Side-chain replacements in a minibinder against a bacterial DUF1254 domain-containing protein

The starting design is a 64-residue, four-helix minibinder that lies against its target, a bacterial DUF1254 domain-containing protein, mainly through its second and third helices. Its affinities and structures, and those of every variant, are predictions with no experiment behind them.

Target sequence: MHQHRQSPRTRFTVRVVWSDRQWEWVTLRPENANFEVDGHIDVDARETWFYQAIASSPVMFRRQAGTGSLYWFVARDATGAYLDGGRSYRLRVPLPVPAGLFWSLTVYDAETRSQIDTDQGAAAVRSLFELDGTLDGDQVDIAFGPQPAEGDAAAWVQTIPGRGWFAYFRIYGPTVAAFDDSWILDDVTAIG

Starting design: ESLYEKLKKTPESDIMLDPMADYLKEKGVISAEEYIQLVGAVQDPKGIDEARKKLVSMMEKELQ

On binder helix 2, D18 hydrogen-bonds to target Y71 and Y172 and forms a salt bridge with R170, while D22 hydrogen-bonds to target S69. On helix 3, Q43 hydrogen-bonds to target S104, T106 and Y172, and Y35 and V39 cover target L101 and F102. Binder L3, M20, M59 and L63 gather around target F50. Each candidate is made from the running best, initially this design, and replacements always refer to the binder.

The first candidate, D18I/D44H, is predicted to bind far more weakly than the running best. No reliable pose emerges. Isoleucine cannot make the hydrogen bonds or salt bridge of D18, whereas D44 only grazes target Q115 and R126. Position 18 is thus the likelier cause, although the pair does not isolate it.

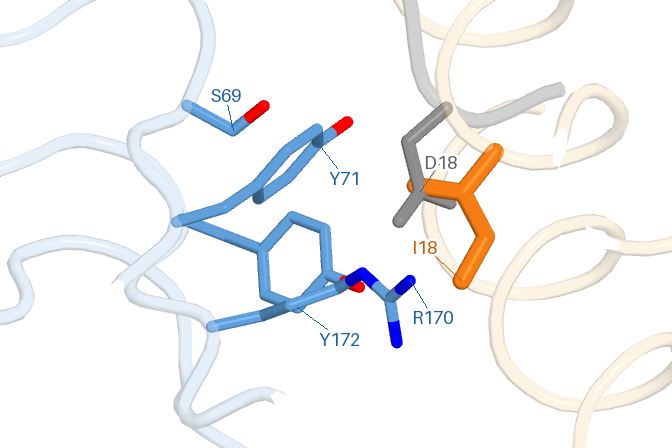
D18I beside target S69, Y71, R170 and Y172, with the old side chain in gray, the new one in orange and target residues in blue. Dashes in these pictures mark polar contacts in a single prediction; the text counts only contacts that most of the models share.

With D22H/L63V, computed affinity worsens. The binder again has no dependable placement. D22 had bonded to target S69 and L63 had rested on target F50; a bulky imidazole, a shorter hydrophobic side chain or both could be responsible.

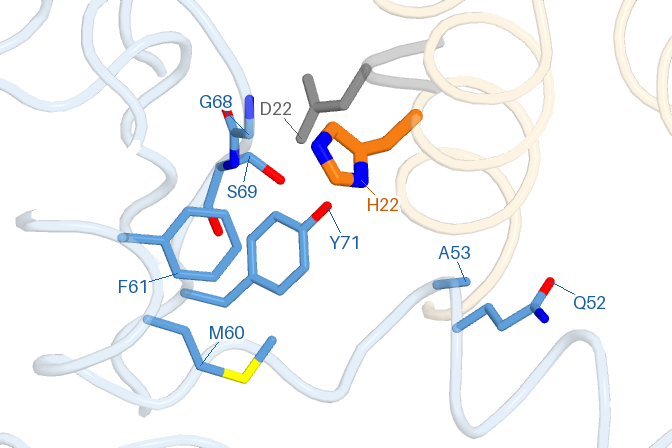
D22H near target M60, G68, S69 and Y71.

For the binder carrying Q43L/M59Q, modelled association is disfavored relative to the running best. Its pose is uncertain too. Leucine cannot hydrogen-bond to the three hydroxyl-bearing target residues around Q43, and glutamine is a polar substitute for a methionine lying against target F50 and I54. Either mismatch may contribute.

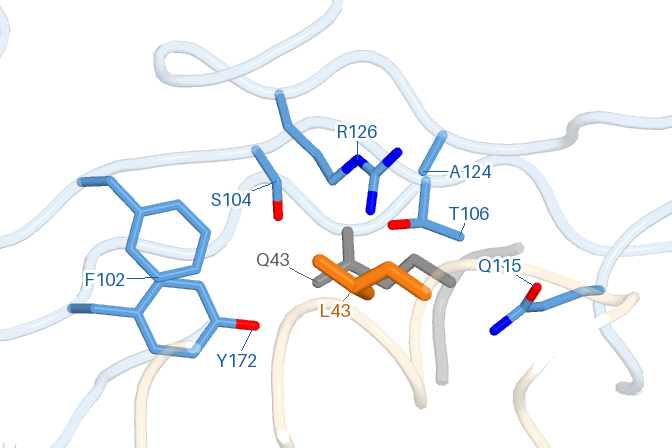
Q43L among target S104, T106, Q115 and Y172.

After P19F, the binder is expected to show a large gain in affinity, and this candidate becomes the running best. Proline reached only target M60, whereas phenylalanine meets L28, I54, M60 and Y71. The ring probably fills a hydrophobic hollow that proline left mostly empty, and removing proline may also steady helix 2. Nearby, binder I15 gives up its backbone hydrogen bond to target Y71.

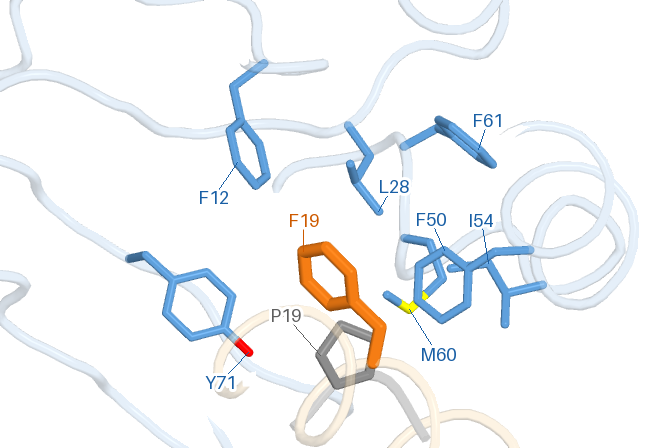
P19F among target L28, I54, M60 and Y71.

D22E does not appreciably move predicted binding and is not kept. Glutamate stays against target M60 and G68 but loses the hydrogen bonds to S69. Those bonds appear dispensable here, though small adjustments elsewhere could offset their loss.

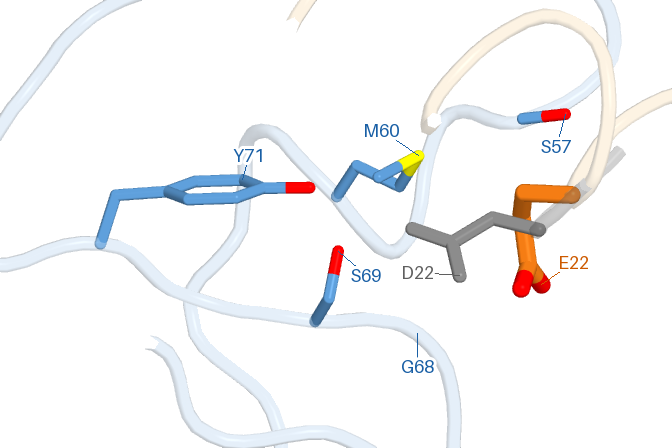
D22E beside target M60, G68 and S69.

Where K9G/V56L is made, computed affinity climbs, and both replacements are carried forward. Neither original residue had a steady target contact. G9 now makes a backbone-to-backbone hydrogen bond with target Q115, while L56 just brushes target V43 and E47. The pose shifts, bringing binder P11 against target Y108 and F166. Glycine's flexibility may let the loop approach more closely, but the two contributions cannot be separated.

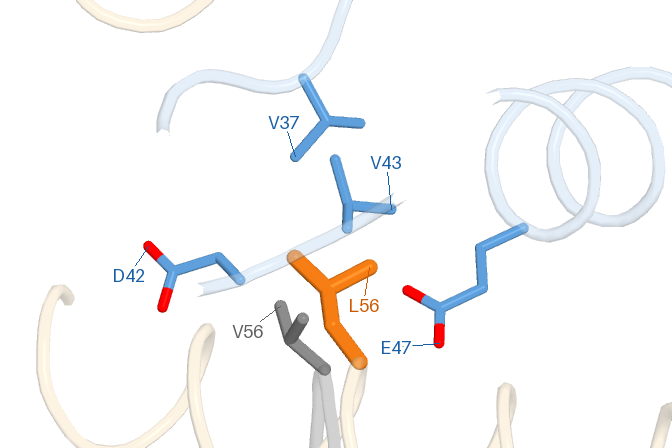
V56L near target V37, D42, V43 and E47.

The L17V/D18S variant is predicted to bind more weakly than the running best. Serine only skims target S69, Y71 and Y172, lacking both the hydrogen bonds of aspartate and its charge pairing with R170. Since L17 had hardly touched target Y51, the loss at position 18 is the more plausible explanation.

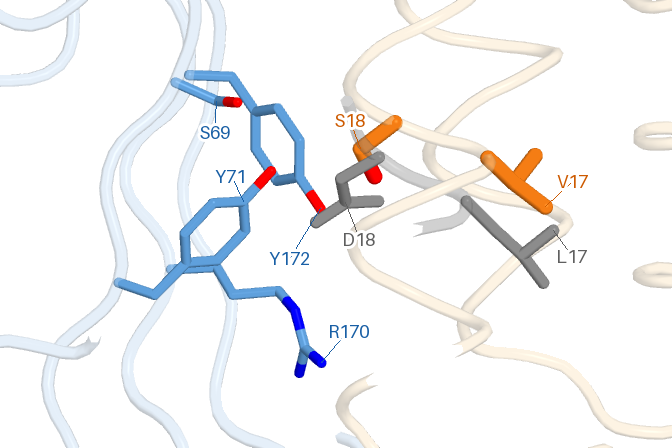
L17V/D18S, with target S69, Y71, R170 and Y172.

With L7M/K53Q, modelled affinity is roughly maintained, and the running best stands. Position 7 trades a contact with target F35 for one with H40, and position 53 has no lasting target contact as either residue.

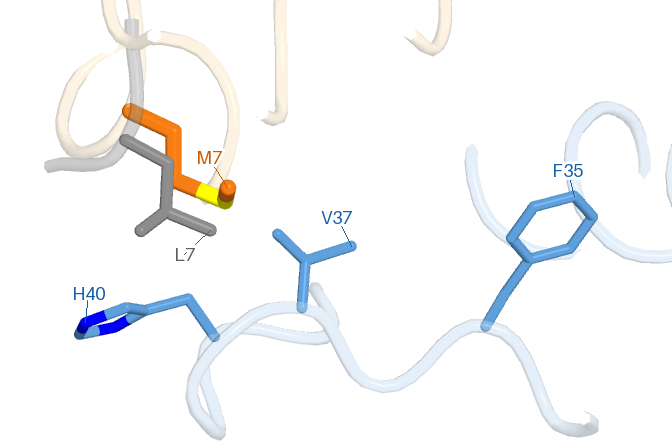
L7M near target F35, V37 and H40.

For L3F/M16Q, predicted association is about on par with the running best, and the pair is set aside. F3 loses the contact L3 made with target F35. Q16 retains F35 but lets go of target L28 and Y51. These hydrophobic contacts seem to matter little in this pose.

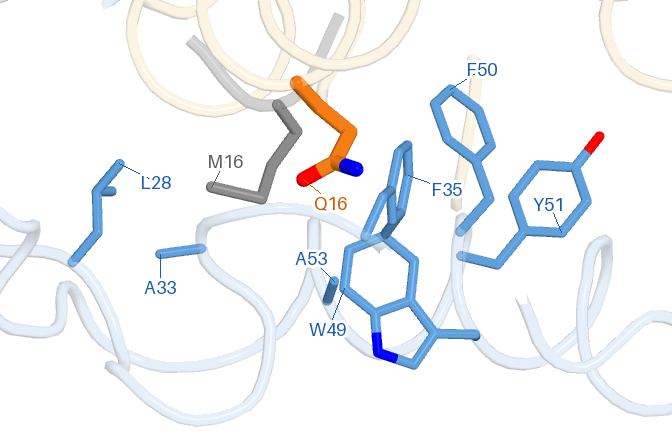
M16Q near target L28, F35 and Y51.

After K25Q, the binder is expected to show a loss in affinity. Lysine made only glancing contact with target L101, and glutamine makes no steady contact. So small a difference does not readily explain the result.

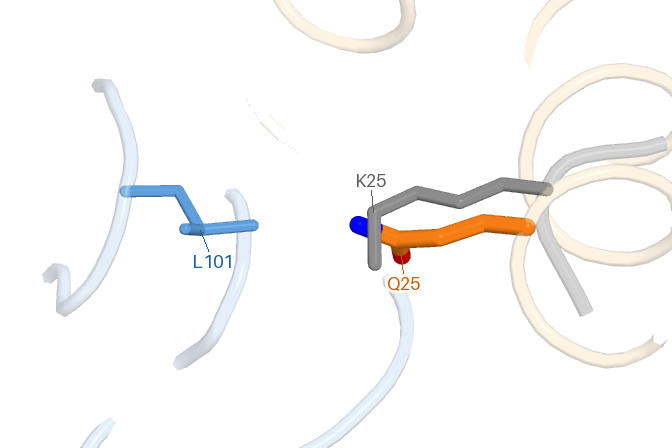
K25Q beside target L101.

D18F/P45A greatly impairs predicted binding. Phenylalanine leans on target Y71 and R170 but supplies neither hydrogen bonds nor a negative charge, and binder D14 also loses its salt bridge to R170. A45 gives up proline's contact with target A123 and merely brushes G121. Although position 18 is not changed alone, three chemically different replacements there all accompany losses, which suggests a need for the carboxylate.

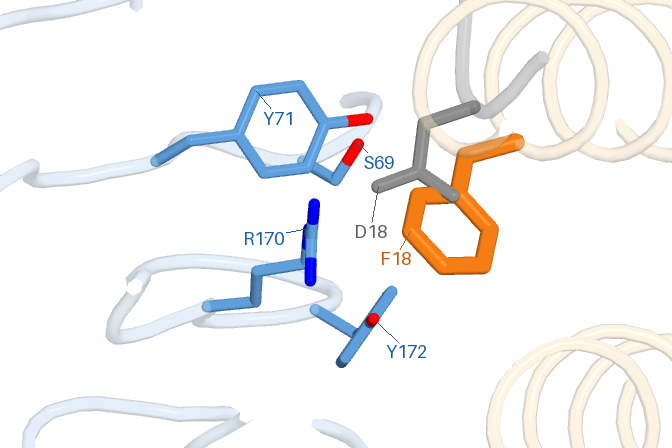
D18F beside target S69, Y71, R170 and Y172.

Where S13N is made, computed affinity is essentially preserved, and the running best is unchanged. Serine scarcely reaches target Y51 and asparagine has no persistent contact, as expected of a position at the margin of the site.

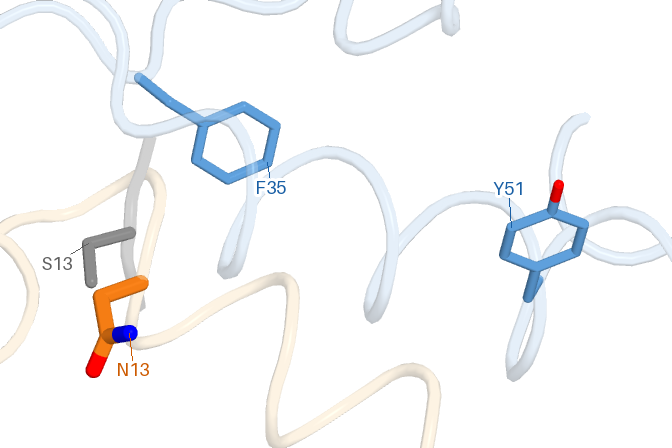
S13N near target F35 and Y51.

The D14Y/D44H variant is predicted to bind more weakly than the running best. D14 had hydrogen-bonded to target Y108 and Q115 and paired with R170. Tyrosine keeps a bond to Q115 but only rests against the other two, while H44 settles against target A122. Binder V42 loses its backbone bond to Q115 and Q43 gains one. The ring may crowd this polar site, though D44H could share the cost.

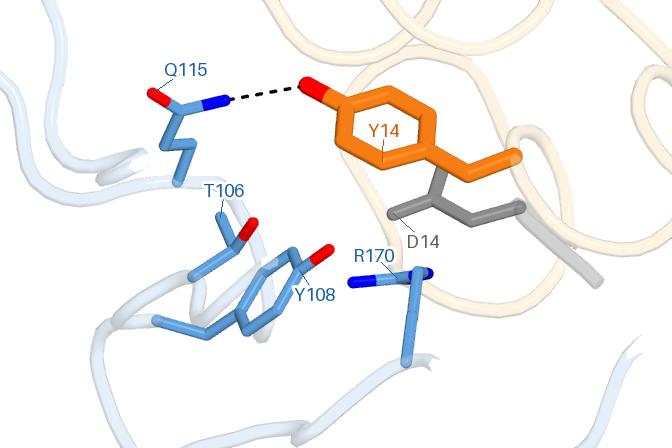
D14Y among target T106, Y108, Q115 and R170.

With L7V/K46L, modelled affinity is more or less maintained, and neither replacement is kept. Valine falls short of target F35, and position 46 only grazes target G121 as either residue. Position 7 again looks tolerant.

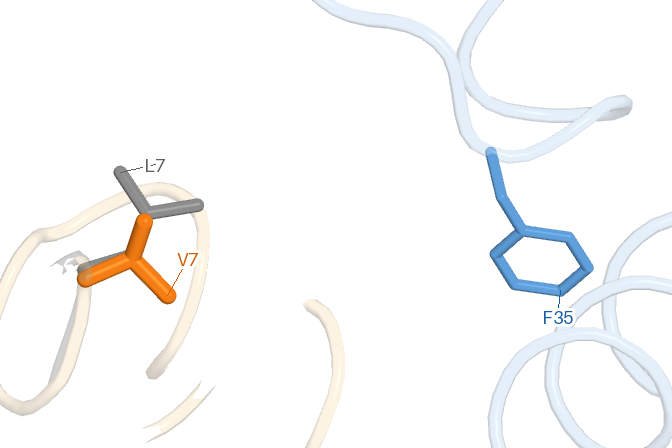
L7V beside target F35.

For the binder carrying D14W, predicted association is strongly disfavored relative to the running best. Tryptophan presses against target T106 and Q115 with none of the polar bonds of aspartate, and binder D18 loses its salt bridge to target R170. This single replacement suggests that a large ring at position 14 disturbs the neighboring polar network.

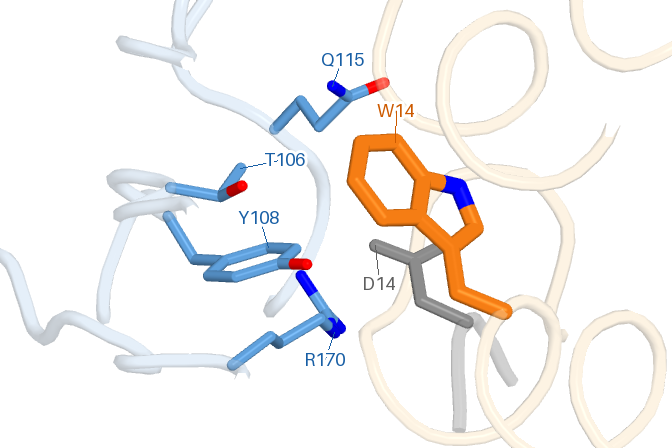
D14W among target T106, Y108, Q115 and R170.

After D14Q/K25Y, the binder is expected to show a gain in affinity, and this candidate becomes the running best. Q14 keeps the hydrogen bond to target Y108 but drops the bond to Q115 and the salt bridge to R170, while D18 retains its own salt bridge. Y25 lies firmly against target L101, which lysine hardly reached. Burial of that leucine may help, but neither replacement can be credited alone. A charge at position 14 is evidently not essential, so the aromatic replacements there more likely suffered from their bulk.

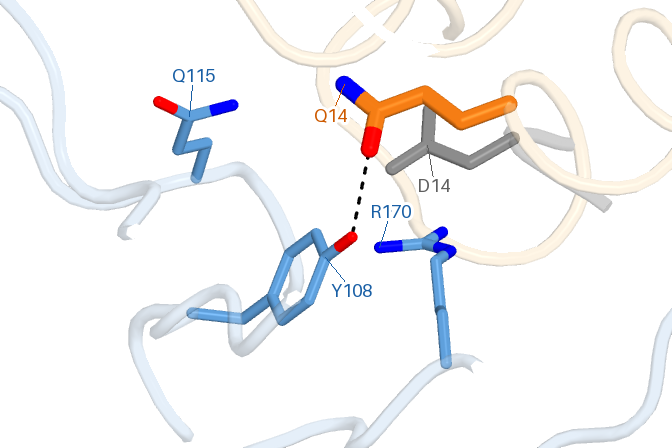
D14Q beside target Y108, Q115 and R170.

The best design overall carries K9G/D14Q/P19F/K25Y/V56L. It is predicted to bind far better than the starting design, and its interface is modelled with confidence.

Final design: ESLYEKLKGTPESQIMLDFMADYLYEKGVISAEEYIQLVGAVQDPKGIDEARKKLLSMMEKELQ

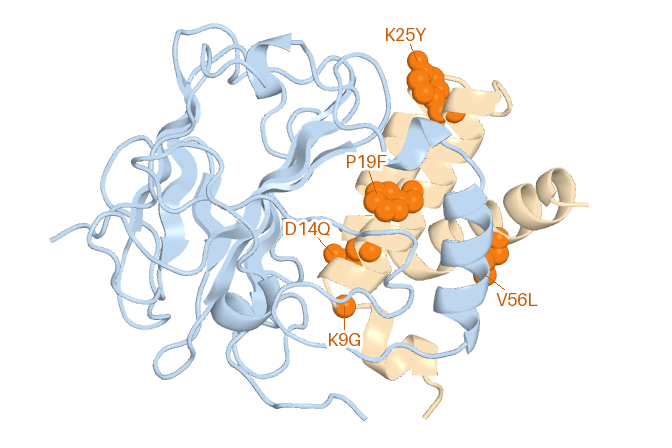
The whole final complex, with the target in pale blue, the binder in pale orange and side chains that differ from the start as orange spheres.

Against this target, the predictions favor a hydrophobic anchor beside a well-matched polar center. The clearest preference is for phenylalanine at binder position 19, among target L28, I54, M60 and Y71. Next to it, they favor aspartate at 18, bonded to target Y71, R170 and Y172, and a modestly sized polar residue at 14 that reaches target Y108. Glutamine at 43, bonded to target S104, T106 and Y172, and methionine at 59, against target I54, are worth keeping, though they were only replaced together. Glycine at 9, tyrosine at 25 and leucine at 56 are favored as members of pairs, and binder Y35, I36 and V39 provide untested hydrophobic cover for target L101, F102 and L128.

The predictions tolerate the replacements tried at binder positions 3, 7, 13, 16, 46 and 53, as well as glutamate at 22. They weigh against aromatic rings at 14, loss of the carboxylate at 18, glutamine at 25, and histidine at 22 combined with valine at 63. Added bulk appears useful where the target offers hydrophobic room, and costly in the polar network around its R170.